# A helical minibinder against a Sphingomonas McjB protein

The starting design is an 85-residue minibinder that meets its target mainly through its first and third helices, helped by the second helix and the loop after it. Its contacts mix nonpolar packing with salt bridges to target arginines. The target is the microcin J25-processing protein McjB C-terminal domain-containing protein from Sphingomonas.

Target sequence: MTAPILHKLGTALRLGGHDRRLVAEALAALVVARARTLLPFRVLARQLGGLTPPPPVPAVASPPPPDVRAVVHDIRWAVVALAPWLPFRSLCLQQAIAARTMLSRRGIDSVLHLGVDRSKPEKLGAHAWLDTGGMPVTGYPVDPALVEVGRFTTPAR

Starting binder sequence: NHRIDEAAKDLGEKVYDFFKANGYELSEEDAEKVTKKYVEKFVANGEDPNDPDSWLPFAALLDSIAFLKDALEGNPDAIQDFINQ

Computed backbone of the complex, before any changes:
Amino acid sequence: MTAPILHKLGTALRLGGHDRRLVAEALAALVVARARTLLPFRVLARQLGGLTPPPPVPAVASPPPPDVRAVVHDIRWAVVALAPWLPFRSLCLQQAIAARTMLSRRGIDSVLHLGVDRSKPEKLGAHAWLDTGGMPVTGYPVDPALVEVGRFTTPAR
Amino acid sequence: NHRIDEAAKDLGEKVYDFFKANGYELSEEDAEKVTKKYVEKFVANGEDPNDPDSWLPFAALLDSIAFLKDALEGNPDAIQDFINQ
């Protein structure tokens, strides 16, 4: 049962120094994100920057500059690749929070979206996804049946 | 139970604040009652409100907001119909 984890640790040790630091940061961010989801929702929402409705007309996203896009790709890779191998469940919300933390530490704004699948009201159909300037980070592809209900934008610095 | 009522009160307050901030007429009592119905529904369908990996609080919040938005923009009587089911 531990053989896949040991193999991945060996592979991680052969990565370049940047990639190893990125994976270590992503691990820490995912652990902290899991701990933060234990907070009462009102506290968590305040920390995320306040829940606001989606705009009635979708805003035209300006794509980030190429250097920012490279950072976003690295963070997405680290969070998405690492999450399935953790010894605890890593839900789409926890992945979004972790990636948002890593982006925020680099001064990169992001939008954390929350949506529900209202076509099946008897099921727990909530989903979280994250983007920066329209560029997918976590929780993509988003099921077309989901209706965005609210979002967290980057709080004022 | 007490845990359901406590969750419904905390989440209902956020639902109320959301609609008040956006200029809708909604009582805090109705926001809590709608939210409680969704919490009860998910618990009845096997969700554990004590599971730290459960989406129950987020789903109850989001379903409540989605329902109330549709009702307040269309047919507000649907709110009392839902509460009284």

All structures and binding outcomes here are computed predictions, untested by experiment. Each variant carries mutations in the binder and is compared with the baseline, the best design up to that point.

## Helix 1 and the nonpolar contacts

Binder N22, in helix 1, rests against target P53. What is the net effect of N to Q at position 22?

A large gain in predicted binding, and this variant becomes the baseline. Q22 still meets P53, while binder K14 gains contact with target A45 and binder L62 with target G115. The longer amide may let the binder settle more comfortably.

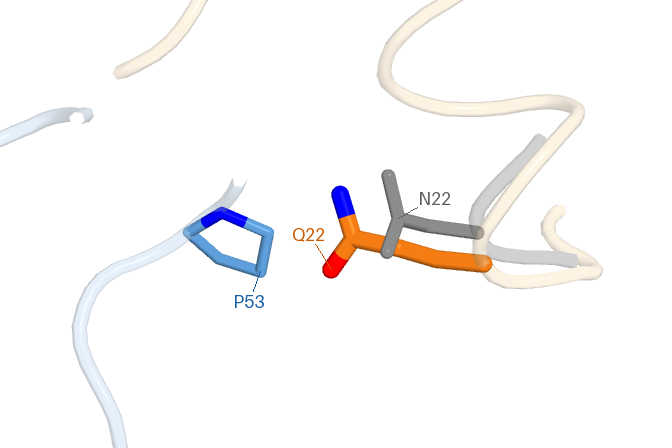
N to Q at position 22 beside target P53, with the old side chain gray, the new one orange and the target blue. Each close-up shows one of several predicted models, with close polar atoms joined by dashes; some don't hold up in repeat predictions, and the text doesn't count them.

Binder Q22 touches target P53, and F42 in helix 2 touches target L124. Which way does affinity move with Q to E at position 22 plus F to W at position 42?

Sharply downward, by prediction. Both residues keep their partners, but binder K14 loses target A45, and binder N45 loses its hydrogen bond to the backbone of target E122. The added charge, the larger ring or both could be responsible.

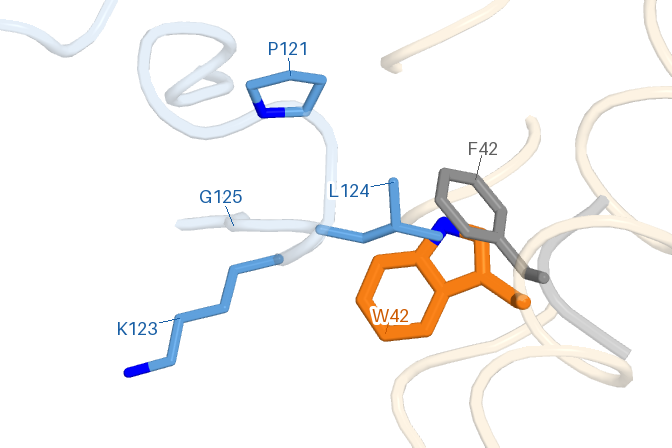
F to W at position 42, with target P121, K123, L124 and G125.

Binder F58, in helix 3, lies against target F41, L44 and L93. Compared with the baseline, does F to L at position 58 improve binding?

No, predicted binding is on a par, and the mutation is set aside. L58 meets target L114 instead, apparently trading one nonpolar fit for another.

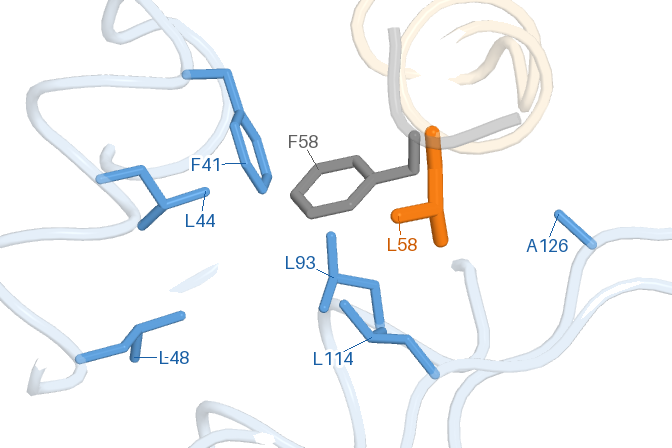
F to L at position 58, among target F41, L44, L93 and L114.

Binder K14, in helix 1, contacts target F41 and A45. Does K to V at position 14 make a better binder?

Yes, a far better one by prediction, and V14 joins the baseline. It sits against target F41 and R42. Binder D10 gains contact with target P40 and a hydrogen bond to the R42 backbone, and binder E13 now leans on R42 too. A compact, uncharged side chain probably suits a spot between a ring and an arginine better than lysine does.

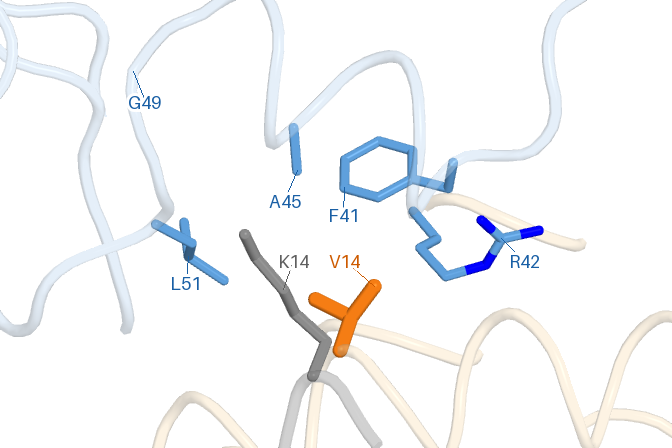
K to V at position 14, near target F41, R42 and A45.

Binder F18, in helix 1, covers target L51, T52 and P53. Does F to M at position 18 bring stronger binding?

No, modelled binding weakens. M18 keeps L51 and P53 but loses T52, and binder D53 stops packing against target R89. A flexible chain likely covers this loop less well than a broad ring.

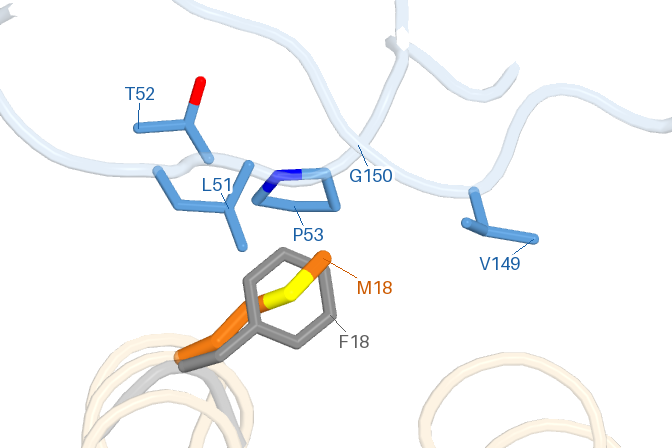
F to M at position 18, with target L51, T52 and P53.

## Around the target's arginines

Binder E13, in helix 1, lies along target R42 and forms a salt bridge with it, while the binder's loop residue E47 touches target L124. What is the net effect of E to W at position 13 with E to M at position 47?

No net effect is predicted, so the baseline stands. Both keep their partners, though the salt bridge goes, as does the packing of binder D53 against target R89. Neither acid seems essential, although opposing effects could cancel.

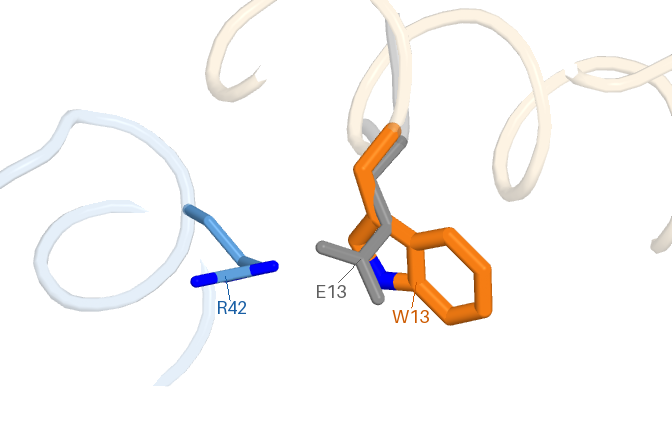
E to W at position 13, beside target R42.

In which direction does E to R at position 13, replacing that same partner of target R42, shift affinity?

In neither; computed affinity is about unchanged. R13 lies against R42 without a salt bridge, and binder A59 gains contact with target L124. Tolerance of a reversed charge suggests this bridge contributes little.

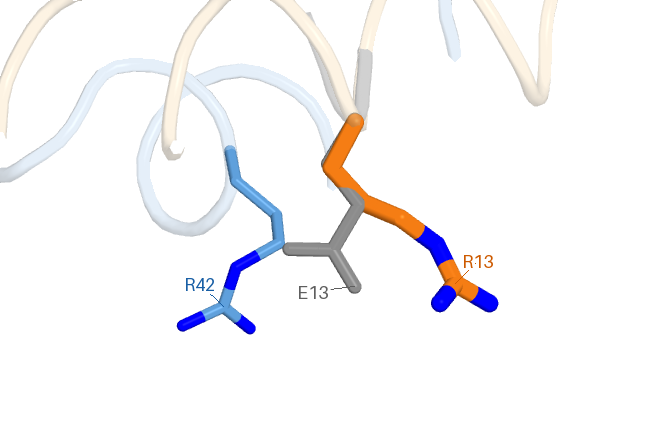
E to R at position 13, beside target R42.

The binder's loop residue D53 forms a salt bridge with target R34 and meets target R89 through packing and a backbone hydrogen bond. Does D to K at position 53 improve on the baseline?

No, predicted binding declines. K53 only grazes the two arginines, whose positive charges probably repel it.

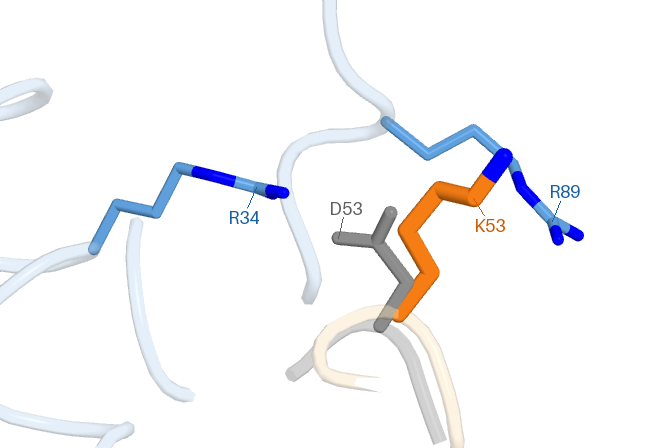
D to K at position 53, with target R34 and R89.

Binder D70, in helix 3, forms a salt bridge with target R118. Does D to Q at position 70 make a better binder?

No, it is predicted to be much the same. Q70 hardly reaches R118, so this bridge appears dispensable. The baseline keeps D70.

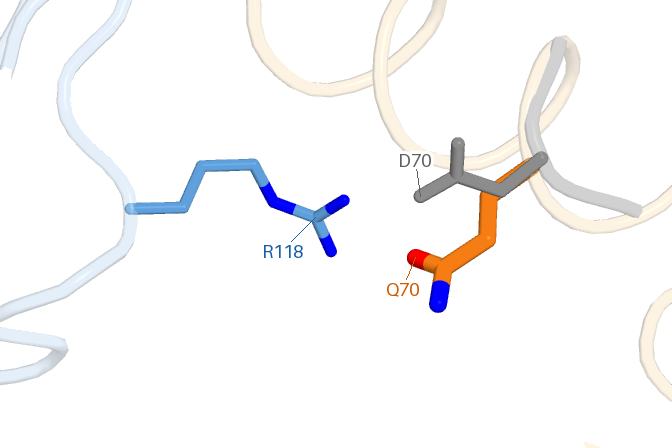
D to Q at position 70, beside target R118.

Binder F18 spans target L51, T52 and P53, and binder D70 pairs with target R118. Does F to V at position 18 with D to N at position 70 strengthen binding?

No, modelled binding weakens greatly. V18 loses T52, and N70 loses the salt bridge, although binder D63 forms one with R118. Binder E13 packs less against target R42, and binder D53 loses its hold on target R89. The earlier single mutations point toward the missing ring at 18, but neither of these mutations is tested alone.

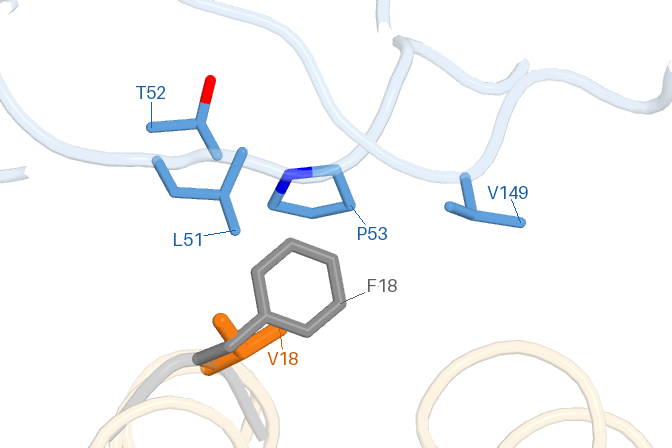
F to V at position 18, with target L51, T52 and P53.

Binder F67, in helix 3, only brushes target R118. What is the net effect of F to Y at position 67?

Essentially none on predicted binding, and F67 stays. Y67 makes no lasting target contact, which likely leaves its hydroxyl little to contribute.

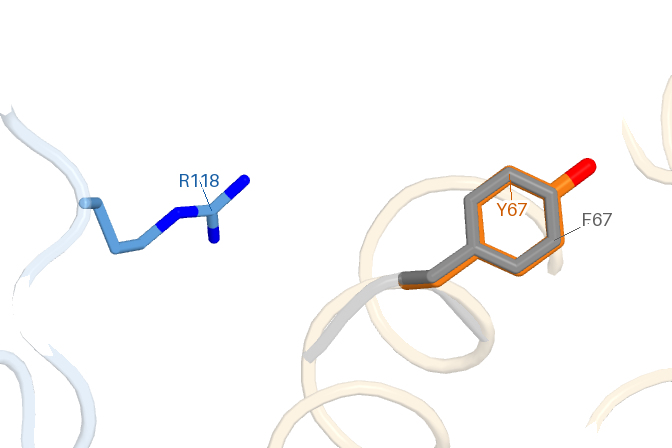
F to Y at position 67, near target R118.

Binder D10, in helix 1, touches target P40, hydrogen-bonds to the backbone of target F41 and R42, and forms a salt bridge with R42. Which way does D to M at position 10 shift affinity?

Downward; affinity is expected to drop. M10 rests on P40 and R42 without those polar bonds. Binder L11 and E13 lose packing against F41 and R42 respectively, though binder A59 gains target L124. Nonpolar contact seems a poor substitute for a carboxylate that engages both backbone and arginine.

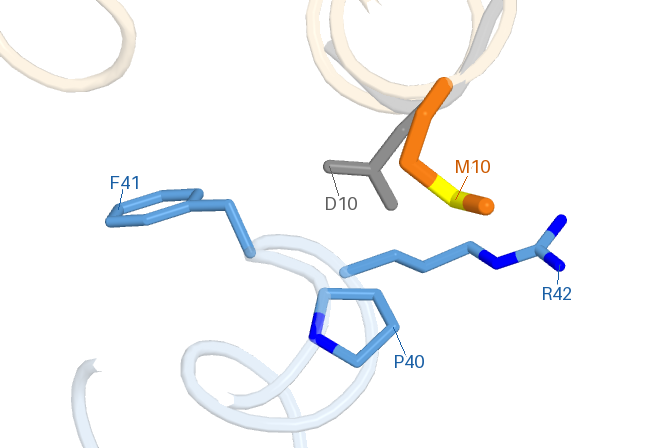
D to M at position 10, with target P40, F41 and R42.

## Helix 3 and the segments leading into it

In helix 3, binder W55 contacts target L91, C92, L124 and A126, while binder F58 now contacts target L93, L114, A126, H127 and A128. Compared with the baseline, does W to D at position 55 with F to L at position 58 improve binding?

Yes, predicted binding improves, and both mutations are carried forward. D55 makes only marginal contact, and L58 nestles against target F41, L114 and A126. Binder N45 regains its hydrogen bond to target E122, and binder D10 and P52 add packing against target F41 and R34 respectively. Binder E13 loses packing against target R42, and binder D53 its hydrogen bond to target R89.

Removing two bulky rings may let the binder seat differently. L58 alone is neutral on an earlier baseline and D55 is never tested alone, so the credit belongs to the pair.

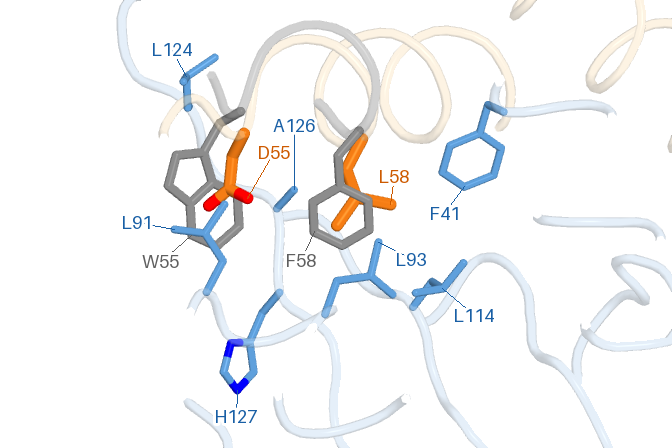
W to D at position 55 and F to L at position 58, among target F41, L91, L114, L124 and A126.

The binder's loop residue S54 lightly touches target L91 and L124. Does S to L at position 54 make a better binder?

No, a worse one by prediction. L54 merely skims L91, and binder P52 loses target R34. These small changes explain little; serine may be better at capping the start of helix 3.

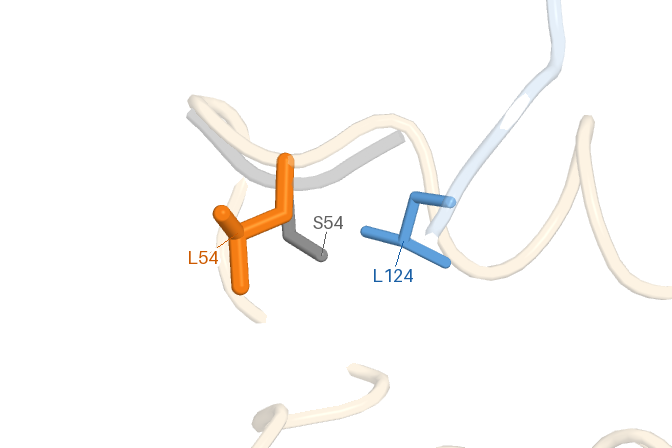
S to L at position 54, near target L124.

Binder A66, in helix 3, sits against target R118. Does A to M at position 66 bring stronger binding?

No, modelled binding roughly matches the baseline, which keeps A66. M66 adds target V116, V147 and V149, but binder L62 loses V116 and binder N45 loses its bond to target E122. Gains and losses may offset each other.

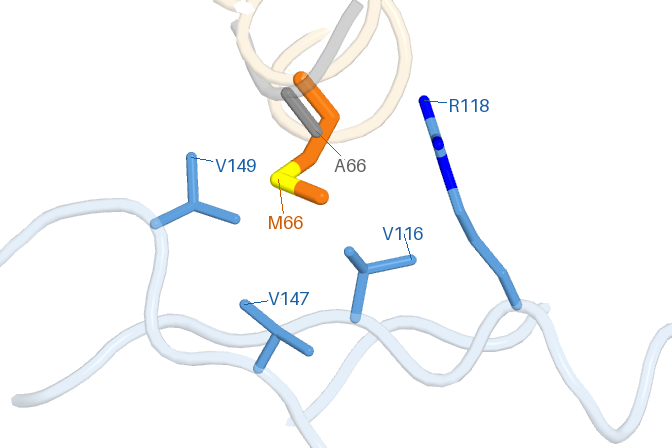
A to M at position 66, with target V116, R118, V147 and V149.

Binder N45, in helix 2, hydrogen-bonds to the backbone of target E122. What is the net effect of N to E at position 45?

No net change in binding is predicted, and N45 stays. E45 has no stable target contact, and binder K41 loses its hydrogen bond to the backbone of target P121. Both bonds therefore seem minor.

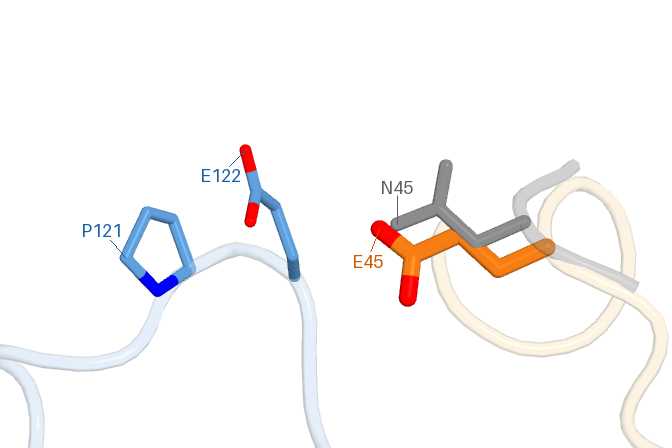
N to E at position 45, with target P121 and E122.

## The whole interface

The best design combines K to V at position 14, N to Q at position 22, W to D at position 55 and F to L at position 58. It is predicted to bind far better than the start, with a confidently modelled interface.

Its sequence: NHRIDEAAKDLGEVVYDFFKAQGYELSEEDAEKVTKKYVEKFVANGEDPNDPDSDLPLAALLDSIAFLKDALEGNPDAIQDFINQ

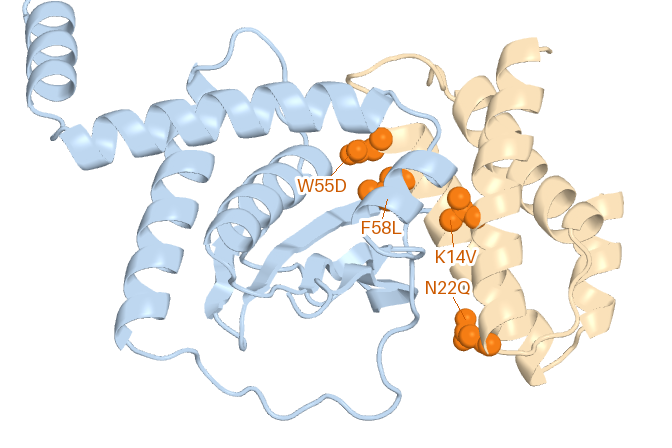
The final complex, with the target pale blue, the binder pale orange and side chains that differ from the start as orange spheres.

Along binder helix 1, the predictions favor aspartate at 10 against target P40 to R42, compact nonpolar valine at 14 beside target F41, an aromatic ring at 18 over target L51 to P53, and glutamine at 22. In the binder's loop they favor an acid at 53, facing target R34 and R89, and serine over leucine at 54. In helix 3 they prefer D55 with L58 to the two aromatic residues. Binder L61, L62 and I65 supply further nonpolar contact with target F41, L114, V116 and V149, though no variant tests them.

The predictions disfavor methionine at 10, lysine at 14 or 53, loss of the ring at 18, and glutamate at 22 combined with tryptophan at 42. Binder positions 13, 45, 47, 66, 67 and 70 each tolerate at least one substitution, so a salt bridge or an extra contact there need not mean stronger predicted binding.